A minibinder for an AraC/XylS-type domain from Halieaceae

The surface our binder covered was a stretch of helices and connecting loops, with charged, polar and aromatic side chains lying close together. It belonged to an HTH araC/xylS-type domain-containing protein from Halieaceae, and the sequence may be just one domain of that protein. All structures and binding outcomes here were computed; none was measured.

The target: MPRERPSHQICTAERVLKILLESNLARVRADSVAETLGMSGTTLRRRLRQDHTCYQFLLDRVRQYRCERSLRDRWRPGKCLADELGYLEVNSFYRAFQRWTGLTYSQYREQSGY

The starting binder, a 91-residue minibinder: GEGGFEIREKKLFKQFKEILDEMEDNGDDDEFDLDDLAFYFVRDFVYNNVSVEKLKKLIKEFPNERFRKALWEYLAEFLDDDFYEEFIEER

A model of the two together, with the target as the first chain:
Amino acid sequence: MPRERPSHQICTAERVLKILLESNLARVRADSVAETLGMSGTTLRRRLRQDHTCYQFLLDRVRQYRCERSLRDRWRPGKCLADELGYLEVNSFYRAFQRWTGLTYSQYREQSGY
Amino acid sequence: GEGGFEIREKKLFKQFKEILDEMEDNGDDDEFDLDDLAFYFVRDFVYNNVSVEKLKKLIKEFPNERFRKALWEYLAEFLDDDFYEEFIEER
């Protein structure tokens, strides 16, 4: 029997994160990510649970990361950023932003000097 | 507060409720996504030693019926079959 896989093997969660980081978040779906990885949606869910996560948690992490990157250079109108991150309702983005940072979008703007 | 335990519980509940609300607003609340969220909600509360009685009260606070059903099912799986039978009686 071959030895166990090397310690550098990328887990399913990391593969999903990589895909999402390069995706149009307004249009990406879990089923399309599963297809890109060559597996069914059911198999993807099972493997992500083995990694102690799920698609929606990974999507939330990517949305947060891209939000932070977008705001690094300049301020963005909240509606525009919400649309880019795949929120159908701008209030959903505002709630997520406050959950991520502990500040409202306008409070964060004031502290950032914009 | 006296209880850092209660502070962690309230923070955890708020976090999951906010994620659920976001999923519902975006139309991302299909059966499988709600099932995954419910699994992790129950797991995290059991891991943090929240009492069964308090967990039952928290589950009832979620307005989404499909999510509540998933939460009750996972709670029964983490505890035992006796709790699941009590859950059926309460419905």

A script chose the mutations and applied them to the running best, initially the starting binder.

Trial 1 combined N26→M and Y40→N. The binder's N26, in helix 1, had touched target Y87 and hydrogen-bonded to the backbone of L88. Its Y40, in helix 2, had rested against target H52, T53, C54 and F57, with a hydrogen bond to the T53 backbone. The binder was now predicted to bind less readily. It had no reliable pose, so new contacts could not be read. Losing either the amide at 26 or the broad ring at 40 could have been responsible.

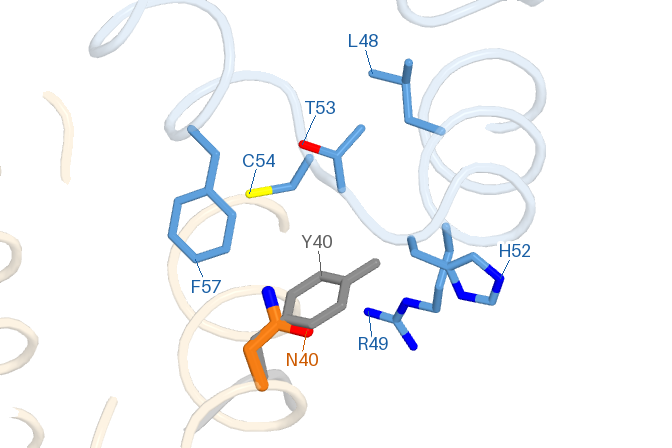
Y40→N laid onto the earlier pose near target H52, T53, C54 and F57, with the old side chain gray, the new one orange and target residues blue. The close-ups each come from a single predicted structure, whose polar contacts are dashed; the description keeps to bonds found in a majority of the models.

Trial 2 paired E22→K with Y40→L, replacing that ring again. E22, in helix 1, had formed a salt bridge with target R99 and a hydrogen bond to the A96 backbone, despite sitting near the like-charged D60. This variant was expected to bind less avidly than the running best, and its placement was uncertain. Lysine would probably repel R99, though leucine may also have covered the ring's patch poorly.

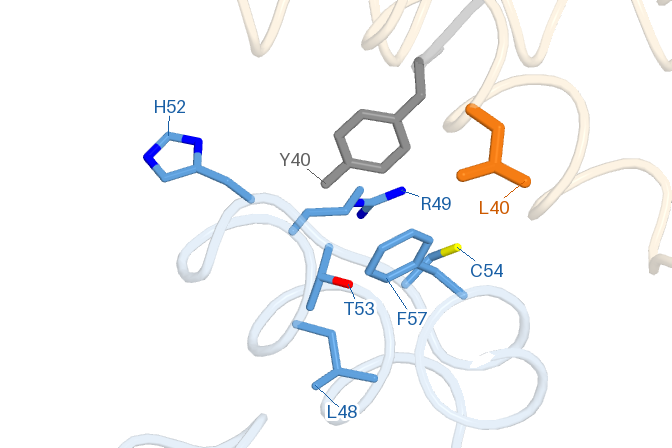
Y40→L near target H52, T53, C54 and F57.

Trial 3 brought N26→Q, F39→I and R43→H. Besides the L88 backbone bond from N26, this involved helix 2, where F39 had leaned on target R49 and R43 had grazed H52. Predicted binding dropped, with no dependable pose. Glutamine might have overreached the backbone, and isoleucine offered arginine no flat face, but the effects could not be separated.

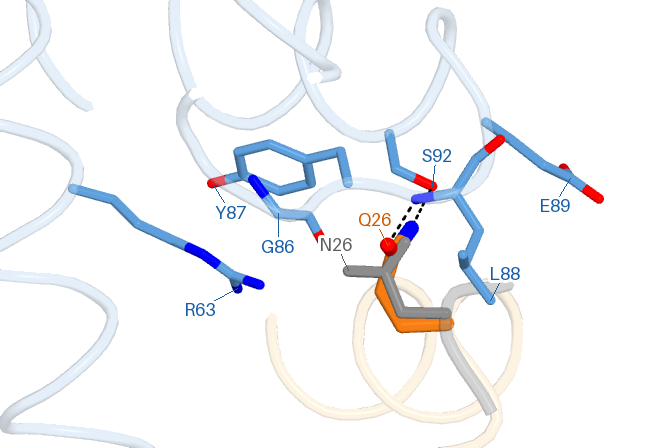
N26→Q near target G86, Y87 and L88.

Trial 4 made F32→V and L37→A in helix 2. F32 had lain against target R45, hydrogen-bonding to it through the binder's backbone, and L37 had touched target F57. The modelled interface came out worse, and the docking was unsettled. Both side chains shrank without gaining a polar group, so lost packing was a plausible cause.

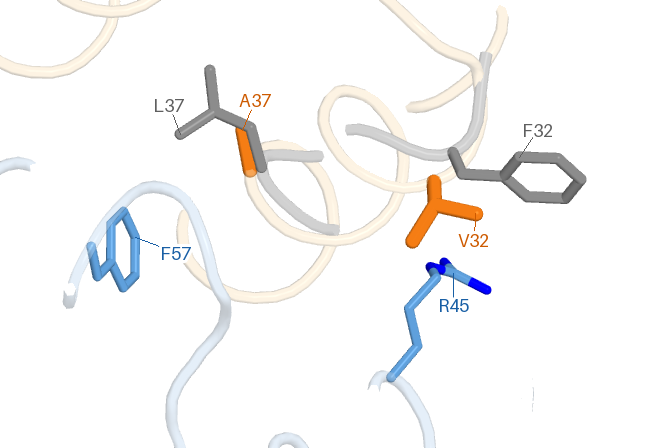
F32→V and L37→A laid onto the earlier pose near target R45 and F57.

Trial 5 joined E22→D, D28→E and R43→Q. E22 had held target R99, while the loop residue D28 had only brushed Q56 and R63, as R43 had H52. With these applied, binding was predicted to go down. No trustworthy arrangement emerged. Aspartate kept the charge at 22 but perhaps lacked the reach, although its companions might have contributed.

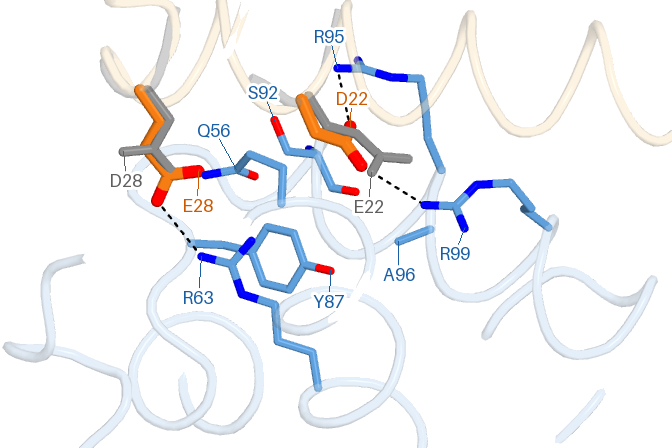
E22→D and D28→E near target Q56, R63, A96 and R99.

Trial 6 was F39→G alone, removing the ring that had lain on target R49. The binder was expected to engage the target less readily, and it found no convincing position. Glycine left nothing to pack against the arginine and could also have loosened helix 2.

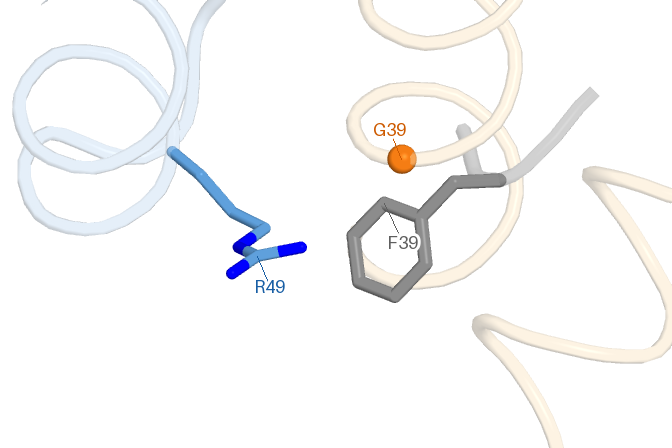
F39→G near target R49.

Trial 7 tested Y74→E in helix 4, where the tyrosine had hydrogen-bonded to target R49. The variant was predicted to bind less avidly, again without a clear pose. An acid near arginine sounded reasonable, but glutamate may have been too short, or the ring may have supported the binder's fold.

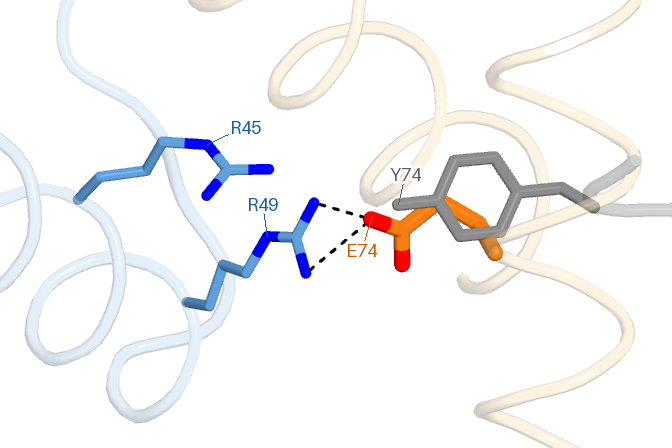
Y74→E near target R45 and R49.

Trial 8 introduced E18→K, I19→W and D36→N. In helix 1, E18 had skimmed target R99 and I19 had packed against it. In helix 2, D36 had salt-bridged to target R45 and R49 and touched C54. Computed binding fell, and the complex was poorly defined. Removing acids beside arginines probably hurt, and tryptophan may have crowded R99.

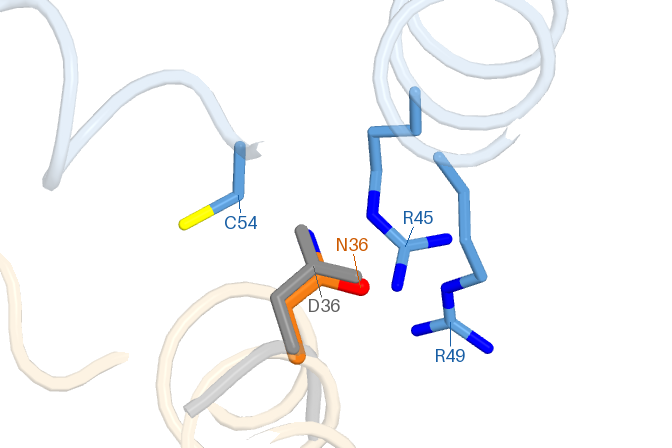
D36→N laid onto the earlier pose near target R45, R49 and C54.

Trial 9 put E18→K together with D21→Y and D25→Y, all in helix 1. E18 and D21 had been at the fringes of target R99 and R95, respectively. D25 had touched E89, hydrogen-bonded to S92 and salt-bridged to R95. The predicted interface was poorer than that of the running best, with no secure placement. Stripping negative charge from a helix facing arginines was a likely reason, though added bulk was another.

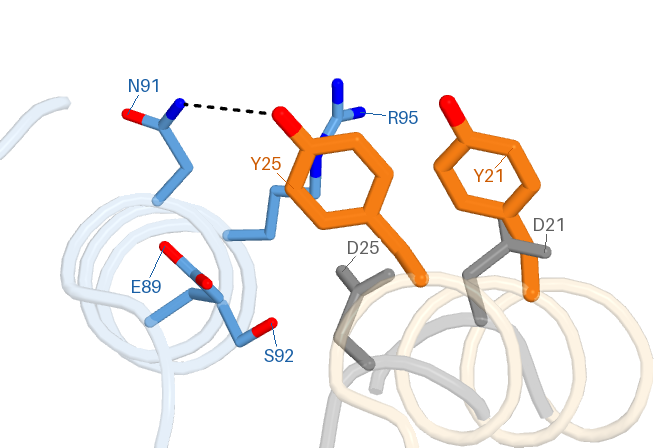
D21→Y and D25→Y near target E89, S92 and R95.

Trial 10 changed only E22→M, at the glutamate that had linked target R99 and A96. Binding was expected to decrease, and the pose was doubtful. Methionine kept roughly the length and removed the like charge near target D60, so the glutamate's polar bonds apparently outweighed that repulsion.

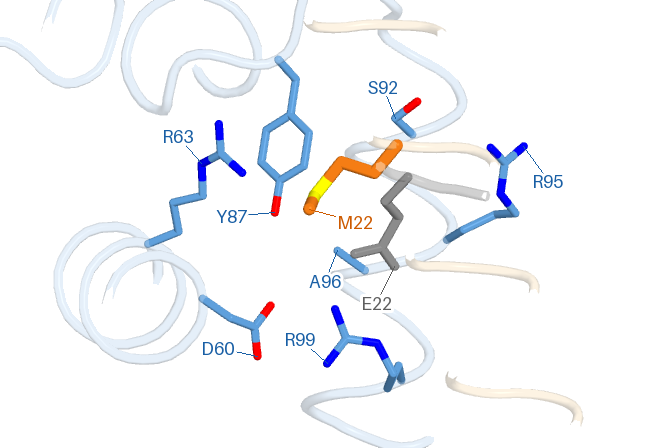
E22→M laid onto the earlier pose near target D60, A96 and R99.

Trial 11 combined D28→E and Y40→F. D28 had hardly reached target Q56 and R63, and Y40 had covered the patch from H52 to F57. The binder was now predicted to bind far more readily, and both mutations were carried forward. E28 formed a salt bridge with target R63, presumably thanks to its extra length. F40 kept the packing against H52, T53, C54 and F57 without the hydrogen bond, suggesting that the ring mattered more than the hydroxyl. Neither mutation could take sole credit, and D28→E had also appeared in the weaker variant of trial 5.

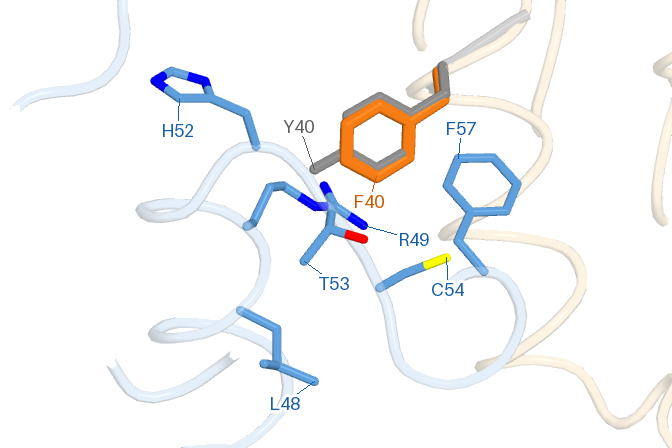
Y40→F near target H52, T53, C54 and F57.

Trial 12 tried D25→V and E28→R. D25 had bonded to target S92 and R95, and E28 had paired with R63. This variant was expected to bind far less avidly than the running best. Its pose could not be trusted, but valine could not make those polar bonds, and arginine would likely repel R63.

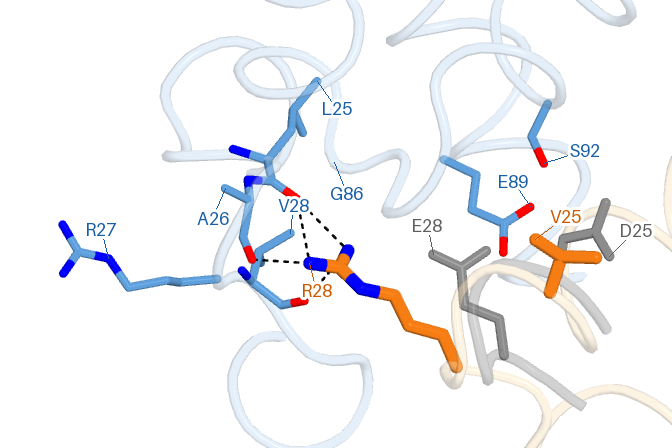
D25→V and E28→R, drawn with target residues including R27, G86, E89 and S92.

Trial 13 made D35→N and F39→L in helix 2. D35 had salt-bridged to target R45 and R49, and F39 had rested on R49. Modelled binding dropped sharply, leaving no credible pose. Both changes looked conservative, yet one removed a charge and the other an aromatic face, and R49 may have needed either or both.

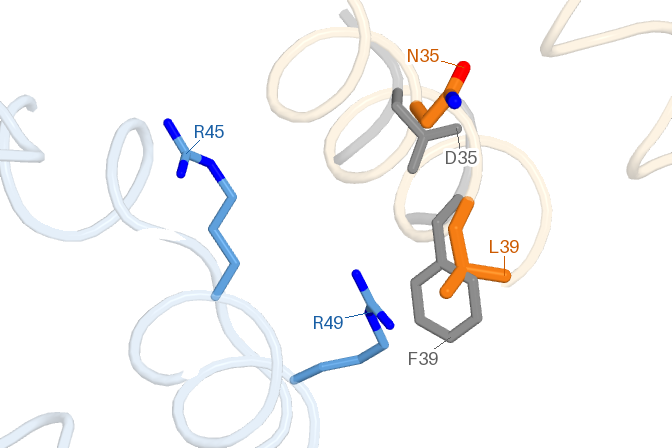
D35→N and F39→L near target R45 and R49.

Trial 14 was F32→D alone, replacing the ring beside target R45. The predicted interface improved, and this became the running best. D32 kept the packing and the backbone hydrogen bond while adding a salt bridge to R45, and the binder's E28 gained contact with target Q56. Charge pairing probably explained the gain, something valine had not offered in trial 4.

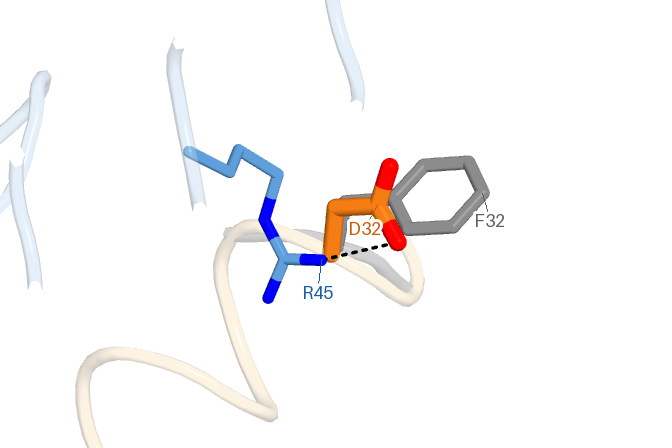
F32→D beside target R45.

Trial 15 brought E18→D, E89→K and E90→V. E18 had grazed target R99, and the binder's loop residues E89 and E90 had made only glancing contact with target H52. Binding was predicted to go up, and all three mutations were kept. D18 now lay against target R95, as did the binder's E22, while K89 and V90 made no lasting contact. Helix 1 may have settled more snugly, but the contacts did not reveal which mutation helped.

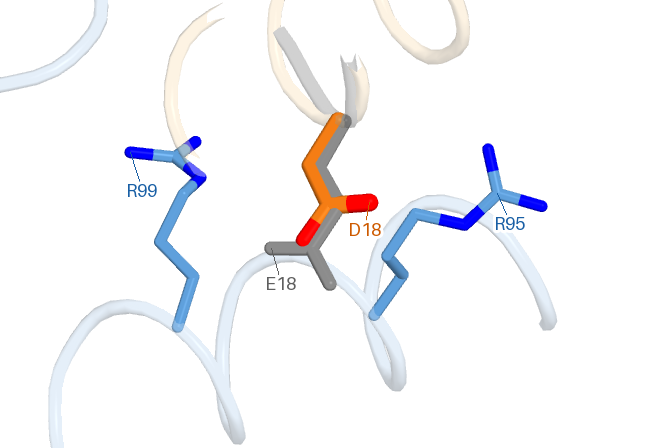
E18→D near target R95 and R99.

Trial 16 tested D33→N in helix 2, where the aspartate had packed against target Q56. The binder was expected to bind about as before, so the running best stayed. N33 kept the packing and added a hydrogen bond to Q56. Perhaps that bond merely replaced one to water, or offset the lost charge.

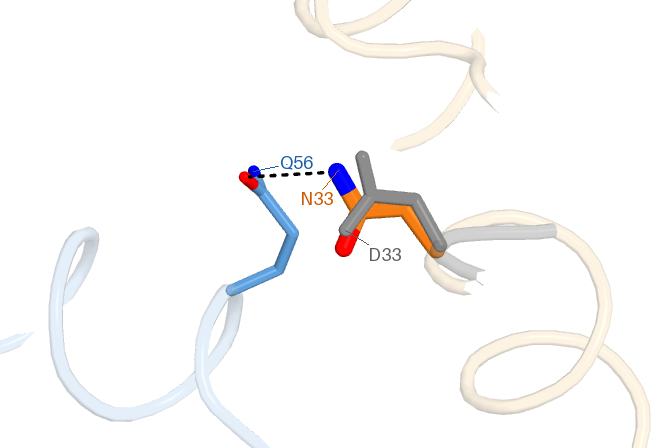
D33→N beside target Q56.

The best design overall was therefore that of trial 15, carrying E18→D, D28→E, F32→D, Y40→F, E89→K and E90→V. Its modelled interface was confident, and it was predicted to bind far better than the start.

Its sequence: GEGGFEIREKKLFKQFKDILDEMEDNGEDDEDDLDDLAFFFVRDFVYNNVSVEKLKKLIKEFPNERFRKALWEYLAEFLDDDFYEEFIKVR

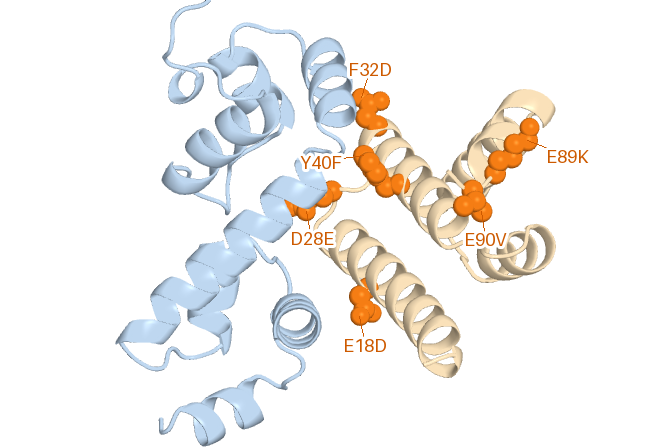
The final complex, with the target pale blue, the binder pale orange and side chains that differ from the start as orange spheres.

So what did this target want? The predictions favored acids placed to meet its arginines: the binder's E22 at R99, E28 at R63, D32 at R45, and D35 and D36 at both R45 and R49. They also favored rings, with the binder's F39 and Y74 at R49, and F40 over H52, T53, C54 and F57 beside L37. Short polar side chains suited binder positions 25 and 26, which reached target S92 and the backbone of G86 and L88.

The predictions argued against neutralizing or reversing those acids and against trading the rings for nonaromatic side chains. The clearest evidence came from the single mutations at binder positions 22, 32, 39 and 74; the rest leaned on combined changes. And an extra hydrogen bond, as at position 33, was not in itself enough to raise predicted binding.